Q: What is the target, and where does the binder sit?

A: It is a plasmid pRiA4b Orf3-like domain-containing protein from a Nocardia species, possibly just one domain of it. The site combines a helix bearing acidic and small nonpolar residues with a short strand and its flanking loops. All structures and changes in binding here are predictions, not measurements.

Q: The target sequence is: MADMKPLSRRGPRRKRPVTFRLHASIVGTEPPLFRWLEVSSELFLNDLHEVIGASFGWVDRASHEFRCGPAFDDPTMERYICPEAVEDGDTAVPEEQVRLDELITTPGDTLFYLYDFADLWVHHMVLDEIKPRTAKMPRARCAGGMRDCPVDVYGGVAKY

The starting minibinder, 63 residues long, is: SDYDILEVLFMVIFQDPDTKPWNVFIRINDRKYRFPLGTTDEDEAYERAREIAEELLEEERRR

Co-folded model of the target and the binder:
């Protein structure tokens, strides 16, 4: 109770939404498996989870988690957790409370997304560009990338 | 407002690499849908996605 908490990696939310262009790659793939995501800065992380799932073809709803910090395994990473983890008693911040623009603000900023704690698909997302939004733009789109997503991995098998 | 449909649902349009046709993911409340859009033109894909979303919202209102 008497200890000061460290400063959070969450910053203020933008007053006006912009479009974030994210380079999202699966760590350890060669050649790289990646997608370009263009999303509204005002998305909450539970919605970004759906964007990642659609873009990479994650059809089996396994556990997932977002992490913000300097490197995936850095002990100072902040964790933003899925509803199932909350139900299981994890006390990290629920993902639906966190807006994307609290975490990334400047090109080069990064965010990690972990899918399936058994298979551990780590996605490294880097903010590449900030674009203005118009009123009629989709809040999220995936346009382009490299390699077909894995379709036959147990726990991650995609049936189209 | 001009964005009523986008305010009551969440929608992603997405395309696999190498010019595959576009698809749409739609979530309305706790229901999730995925449809192929049958086009490689993004503007046409988005218009088709909105049409599908409007139909789904109409069905939701009937439940």

How do they meet?

A: The binder's first strand pairs with the target's, through backbone hydrogen bonds from I13 and Q15 to target A140 and C142. Binder F10, V12 and F14 lie against the target helix. Each step mutates the baseline, meaning the best binder so far.

Q: What does L9V/R27M do?

A: Binder L9 grazes target R139, while R27, on the second strand, forms salt bridges with target D47 and E50. The variant underperforms badly in silico. M27 touches E50 but cannot pair with its charge, and V9 has no steady contact. Losing the salt bridges is the likelier cause.

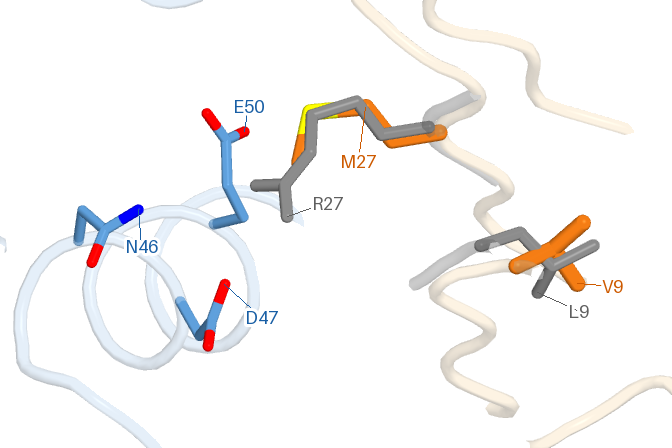
R27M/L9V near target N46, D47 and E50, with old side chains gray, new ones orange and target residues blue. Only one of the repeated predictions is pictured each time, with dashes for its possible hydrogen bonds; the description keeps to bonds found in a majority of the models.

Q: How about F10Y/F25N?

A: F10 nestles among target L43, D47, E50 and V51, and F25, on the second strand, rests against E50. This pair falls far below the baseline in silico, with no reliable placement on the target. Both mutations add polarity where nonpolar rings sat, which may be costly to bury.

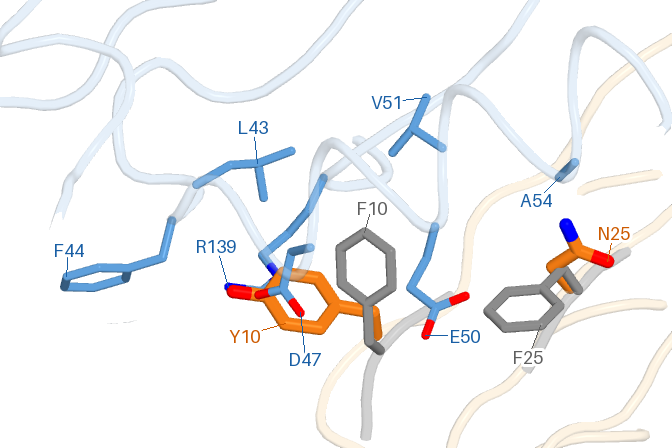
F10Y/F25N overlaid on the baseline pose, near target L43, D47, E50 and V51.

Q: And V12W/I13A?

A: V12 sits against target V51 and A140, while I13 touches R141 and pairs with the target backbone. The design underperforms heavily in silico, and its docking is uncertain. Tryptophan may be too bulky here. Alanine can still make backbone hydrogen bonds, but offers R141 less surface.

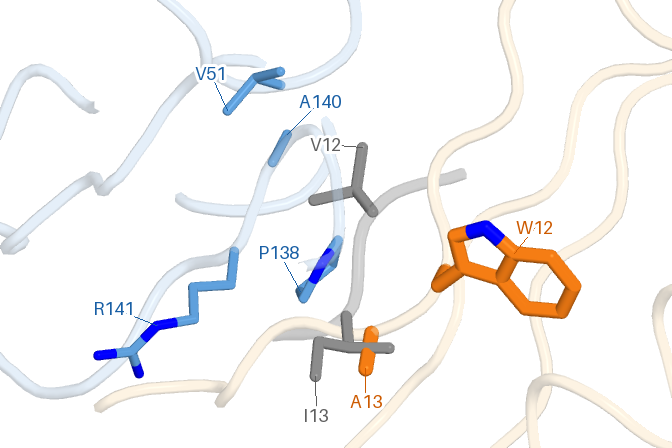
V12W/I13A overlaid on the baseline pose, near target V51, A140 and R141.

Q: What happens with L6I/R27S?

A: L6, in the first helix, only brushes target R139, and R27 bridges to target D47 and E50. In silico, the variant underperforms by a wide margin. No dependable complex emerges, plausibly because serine is too short and lacks the charge to replace arginine.

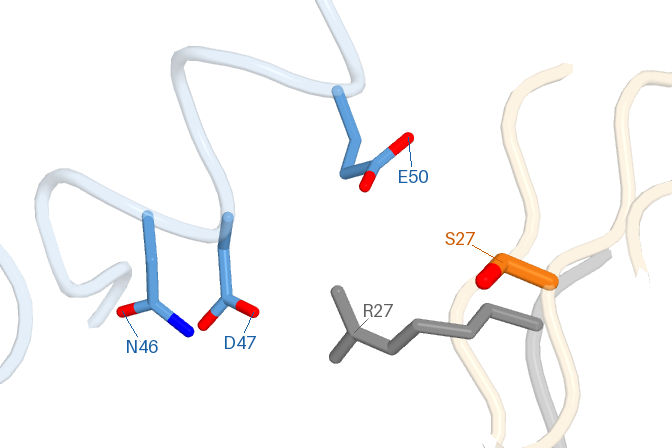
R27S beside target N46, D47 and E50.

Q: What about V12A/F25S?

A: V12 contacts target V51 and A140, and F25 contacts target E50. The pair underperforms severely in silico, leaving the binding geometry unresolved. Shrinking both side chains probably removes packing against the target helix, though their shares cannot be separated.

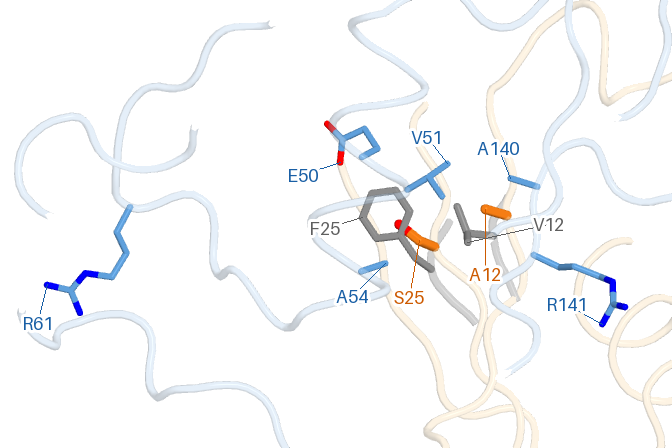
V12A/F25S near target E50, V51, A54 and A140.

Q: How does L6Q/E42D fare?

A: L6 has marginal contact with target R139. E42, in the second helix, lies against target R141 and forms a salt bridge with it. The result is level with the baseline in silico, so neither mutation is kept. Q6 makes no steady contact, while D42 preserves the bridge, suggesting that a shorter acid suffices.

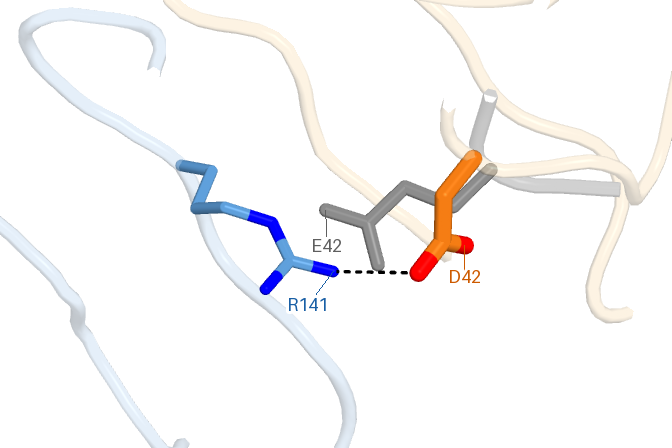
E42D beside target R141.

Q: And F10Y/F25V?

A: F10 touches target L43, D47, E50 and V51, and F25 touches E50. This combination greatly underperforms in silico and has no trustworthy pose. Tyrosine's hydroxyl may fit poorly, but both designs carrying it also lose F25, so either position could be responsible.

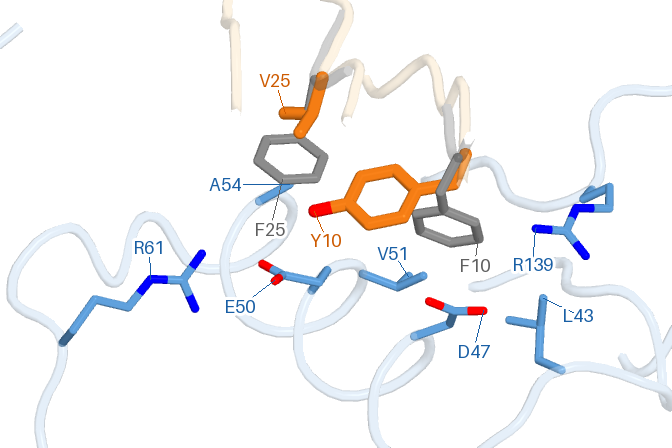
F10Y/F25V overlaid on the baseline pose, near target L43, D47, E50 and V51.

Q: What comes of P17L/K32R?

A: P17, in the loop after the first strand, skims target R35, G145 and R147. K32, on the third strand, pairs with target E50 but lies near the like-charged target R61. The variant outperforms in silico and becomes the baseline. R32 keeps the bridge without that close approach. L17 makes only light contacts, but binder Q15 now touches target A143 and gains a backbone hydrogen bond to G144. Removing proline may let the strand pairing extend, though either mutation could contribute.

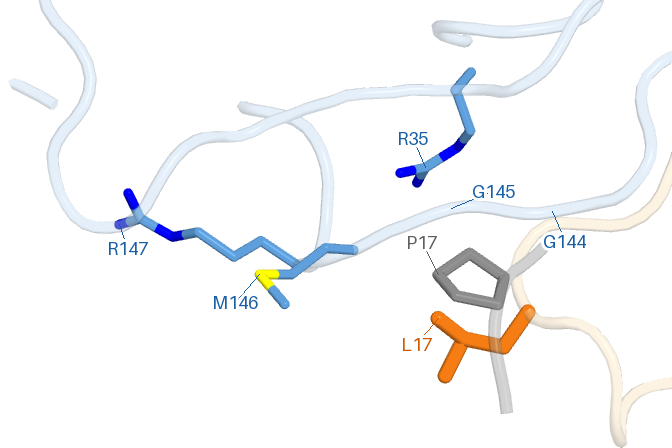
P17L near target R35, G144, G145 and R147.

Q: What about M11L/R27K?

A: M11 scarcely reaches target A140, while R27 bridges to target D47 and E50. In silico the design matches the baseline, which stays. L11 remains peripheral, and K27 bridges to E50 alone. Binder D16 also gains a salt bridge with target R35. A positive charge at 27 may matter more than reaching both acids.

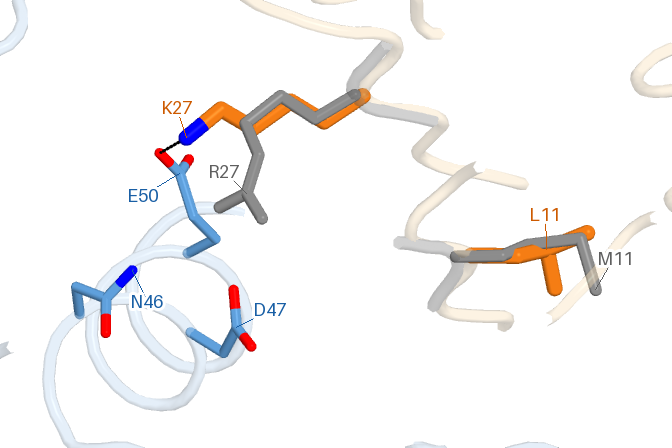
R27K/M11L, with target N46, D47 and E50.

Q: How does F25Y/E42K turn out?

A: In this baseline F25 lies against target E50 and A54, and E42 pairs with target R141. The variant underperforms sharply in silico, without a credible docked arrangement. Lysine would put a positive charge beside R141, a likely source of repulsion, and the added hydroxyl at 25 may also interfere.

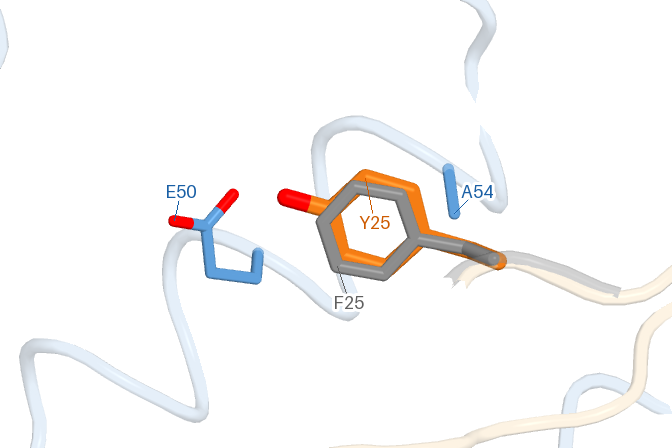
F25Y overlaid on the baseline pose, beside target E50 and A54.

Q: And V12I/Q15E?

A: V12 touches target V51 and A140. Q15 touches target A143 and makes backbone hydrogen bonds with C142 and G144. A large drop follows in silico. I12 additionally reaches target E50, but binder F10 loses that contact and E15 loses the hydrogen bonds. The extra bulk or the new charge may disturb the strand pairing.

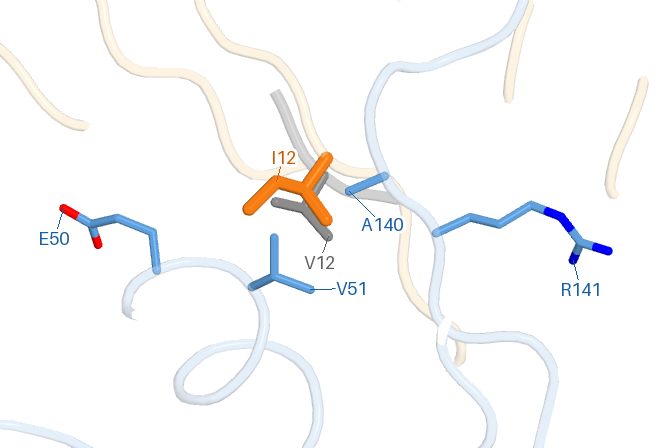
V12I near target E50, V51, A140 and R141.

Q: What does F10K/M11Q do?

A: F10 is surrounded by target L43, D47, E50, V51 and R139, whereas M11 just grazes A140. The design underperforms drastically in silico, and its position on the target is unclear. Despite the nearby acids, lysine probably cannot replace a ring packed against leucine and valine.

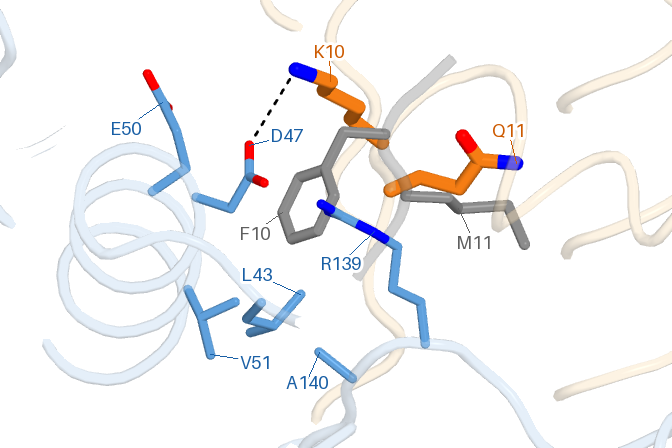
F10K/M11Q near target L43, D47, E50, V51 and R139.

Q: How about D16Y/R27Y?

A: D16, ending the first strand, lightly touches target R35, G144 and G145, and R27 pairs with target D47 and E50. In silico, this one underperforms by a long way. Y16 gains contacts with target R35, S55 and C149, plus hydrogen bonds to the backbone of A54 and G145. Y27 hydrogen-bonds to E50 but forms no salt bridge. The added contacts apparently fail to offset the lost charge, or themselves strain the fit.

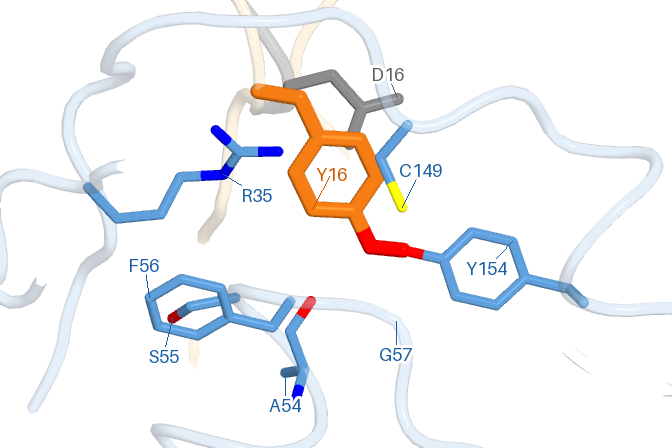
D16Y near target R35, A54, S55 and C149.

Q: And D18G/R27E?

A: Loop residue D18 brushes target G144, and R27 sits by the target's acidic D47 and E50. The pair substantially underperforms in silico, and no convincing pose is found. Glutamate at 27 would turn attraction into repulsion, while glycine may loosen the loop.

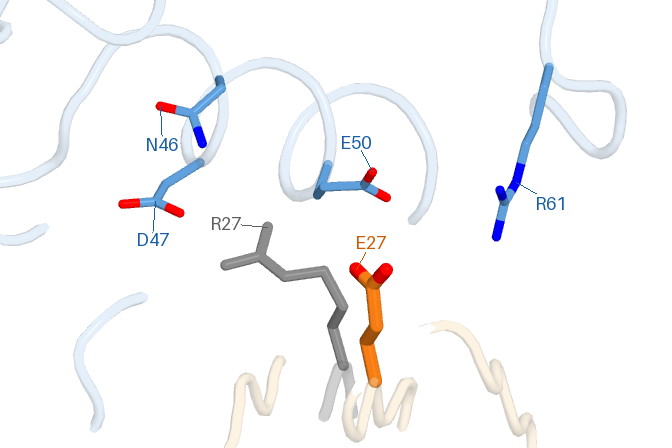
R27E near target N46, D47, E50 and R61.

Q: What happens with F14V/D18R?

A: F14, on the first strand, rests against target A54 and C142, and D18 hardly touches G144. This variant outperforms in silico, and both mutations are carried forward. V14 keeps those contacts and adds target S55, while R18 forms a salt bridge with target D148. Binder L17 settles against target R35, G144 and G145, although Q15 loses its bond to G144. A closer fit and the new charge pair may both help.

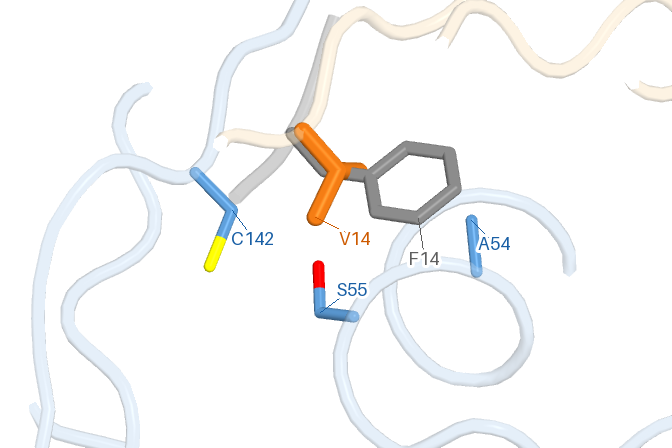
F14V beside target A54, S55 and C142.

Q: What about V14F/E42N?

A: V14 touches target A54, S55 and C142, and E42 bridges to target R141. The design underperforms markedly in silico. F14 retains only A54, and neutral N42 loses the bridge. Since earlier baselines accommodated phenylalanine, the missing charge probably contributes to so large a drop.

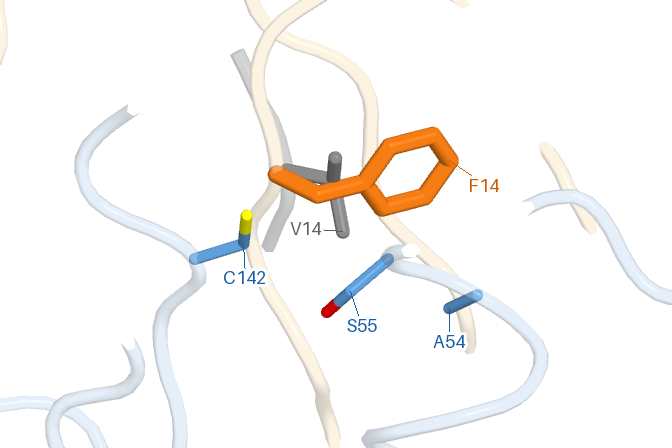
V14F beside target A54, S55 and C142.

Q: And D2T/M11L?

A: D2, in the first helix, has no steady target contact, and M11 only skims target A140. The variant ties in silico and is not kept. T2 and L11 stay equally remote from the target, which probably explains the tolerance.

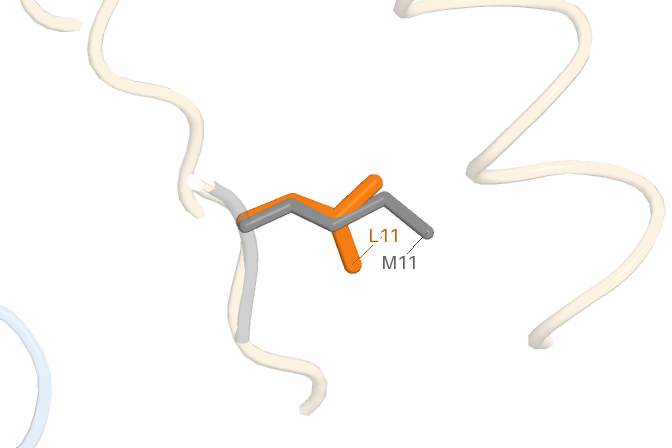
M11L, with no target residue near enough to draw.

Q: How does V14I/E42D fare?

A: V14 fits against target A54, S55 and C142, while E42 pairs with target R141. In silico, the variant lands well below the baseline. D42 keeps its bridge, but I14 loses S55, and binder R18 loses target D148. Because E42D was tolerated earlier, suspicion falls on isoleucine, whose extra carbon may displace the neighboring loop.

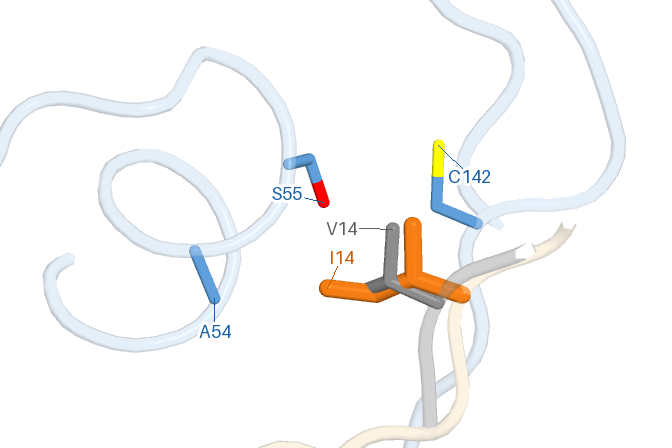
V14I beside target A54, S55 and C142.

Q: What about V14M/L17P?

A: V14 contacts target A54, S55 and C142, and L17 lies along target R35, G144, G145 and M146. The pair underperforms steeply in silico. M14 misses S55, and P17 keeps only R35 and G145. Methionine may be too long, and proline may restrict the loop's fit.

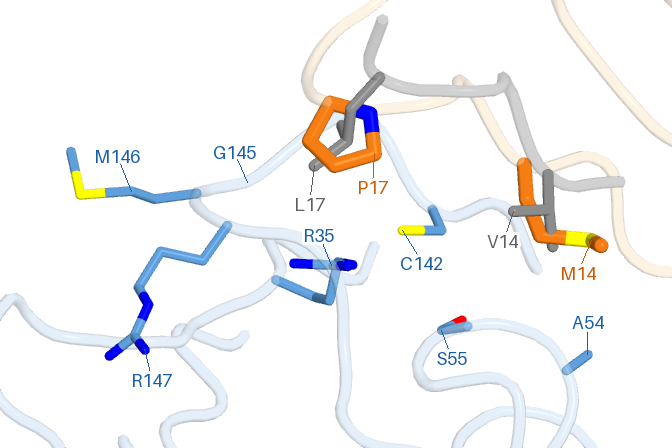
L17P/V14M near target R35, A54, S55, C142 and G145.

Q: Which design is best overall?

A: The one carrying F14V/P17L/D18R/K32R. It far outperforms the start in silico, and its interface is predicted with confidence.

Its sequence is: SDYDILEVLFMVIVQDLRTKPWNVFIRINDRRYRFPLGTTDEDEAYERAREIAEELLEEERRR

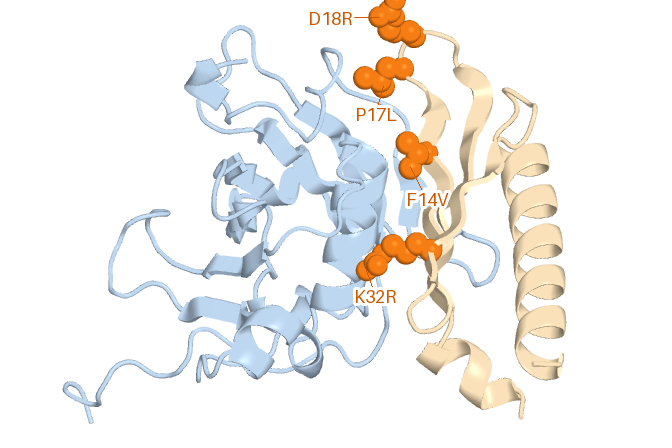
The final complex, with the target pale blue, the binder pale orange and side chains that differ from the start as orange spheres.

Q: What does this target want from a binder?

A: The predictions favor a strand whose backbone, at binder positions 13 and 15, pairs with target A140 and C142. Against the target helix they favor phenylalanine at 10 and 25 and compact valines at 12 and 14, followed by leucine at 17 along the target's glycine-containing loop.

They also favor complementary charges: arginine or lysine at 27 and arginine at 32 facing the acidic helix, arginine at 18 for target D148, and an acid at 42 for target R141. Binder positions 2, 6 and 11 accept some substitutions.

The predictions argue against removing or reversing the charges at 27 and 42, replacing either phenylalanine, resizing the valines or restoring proline at 17. Because mutations come in pairs, each single-position preference remains an inference.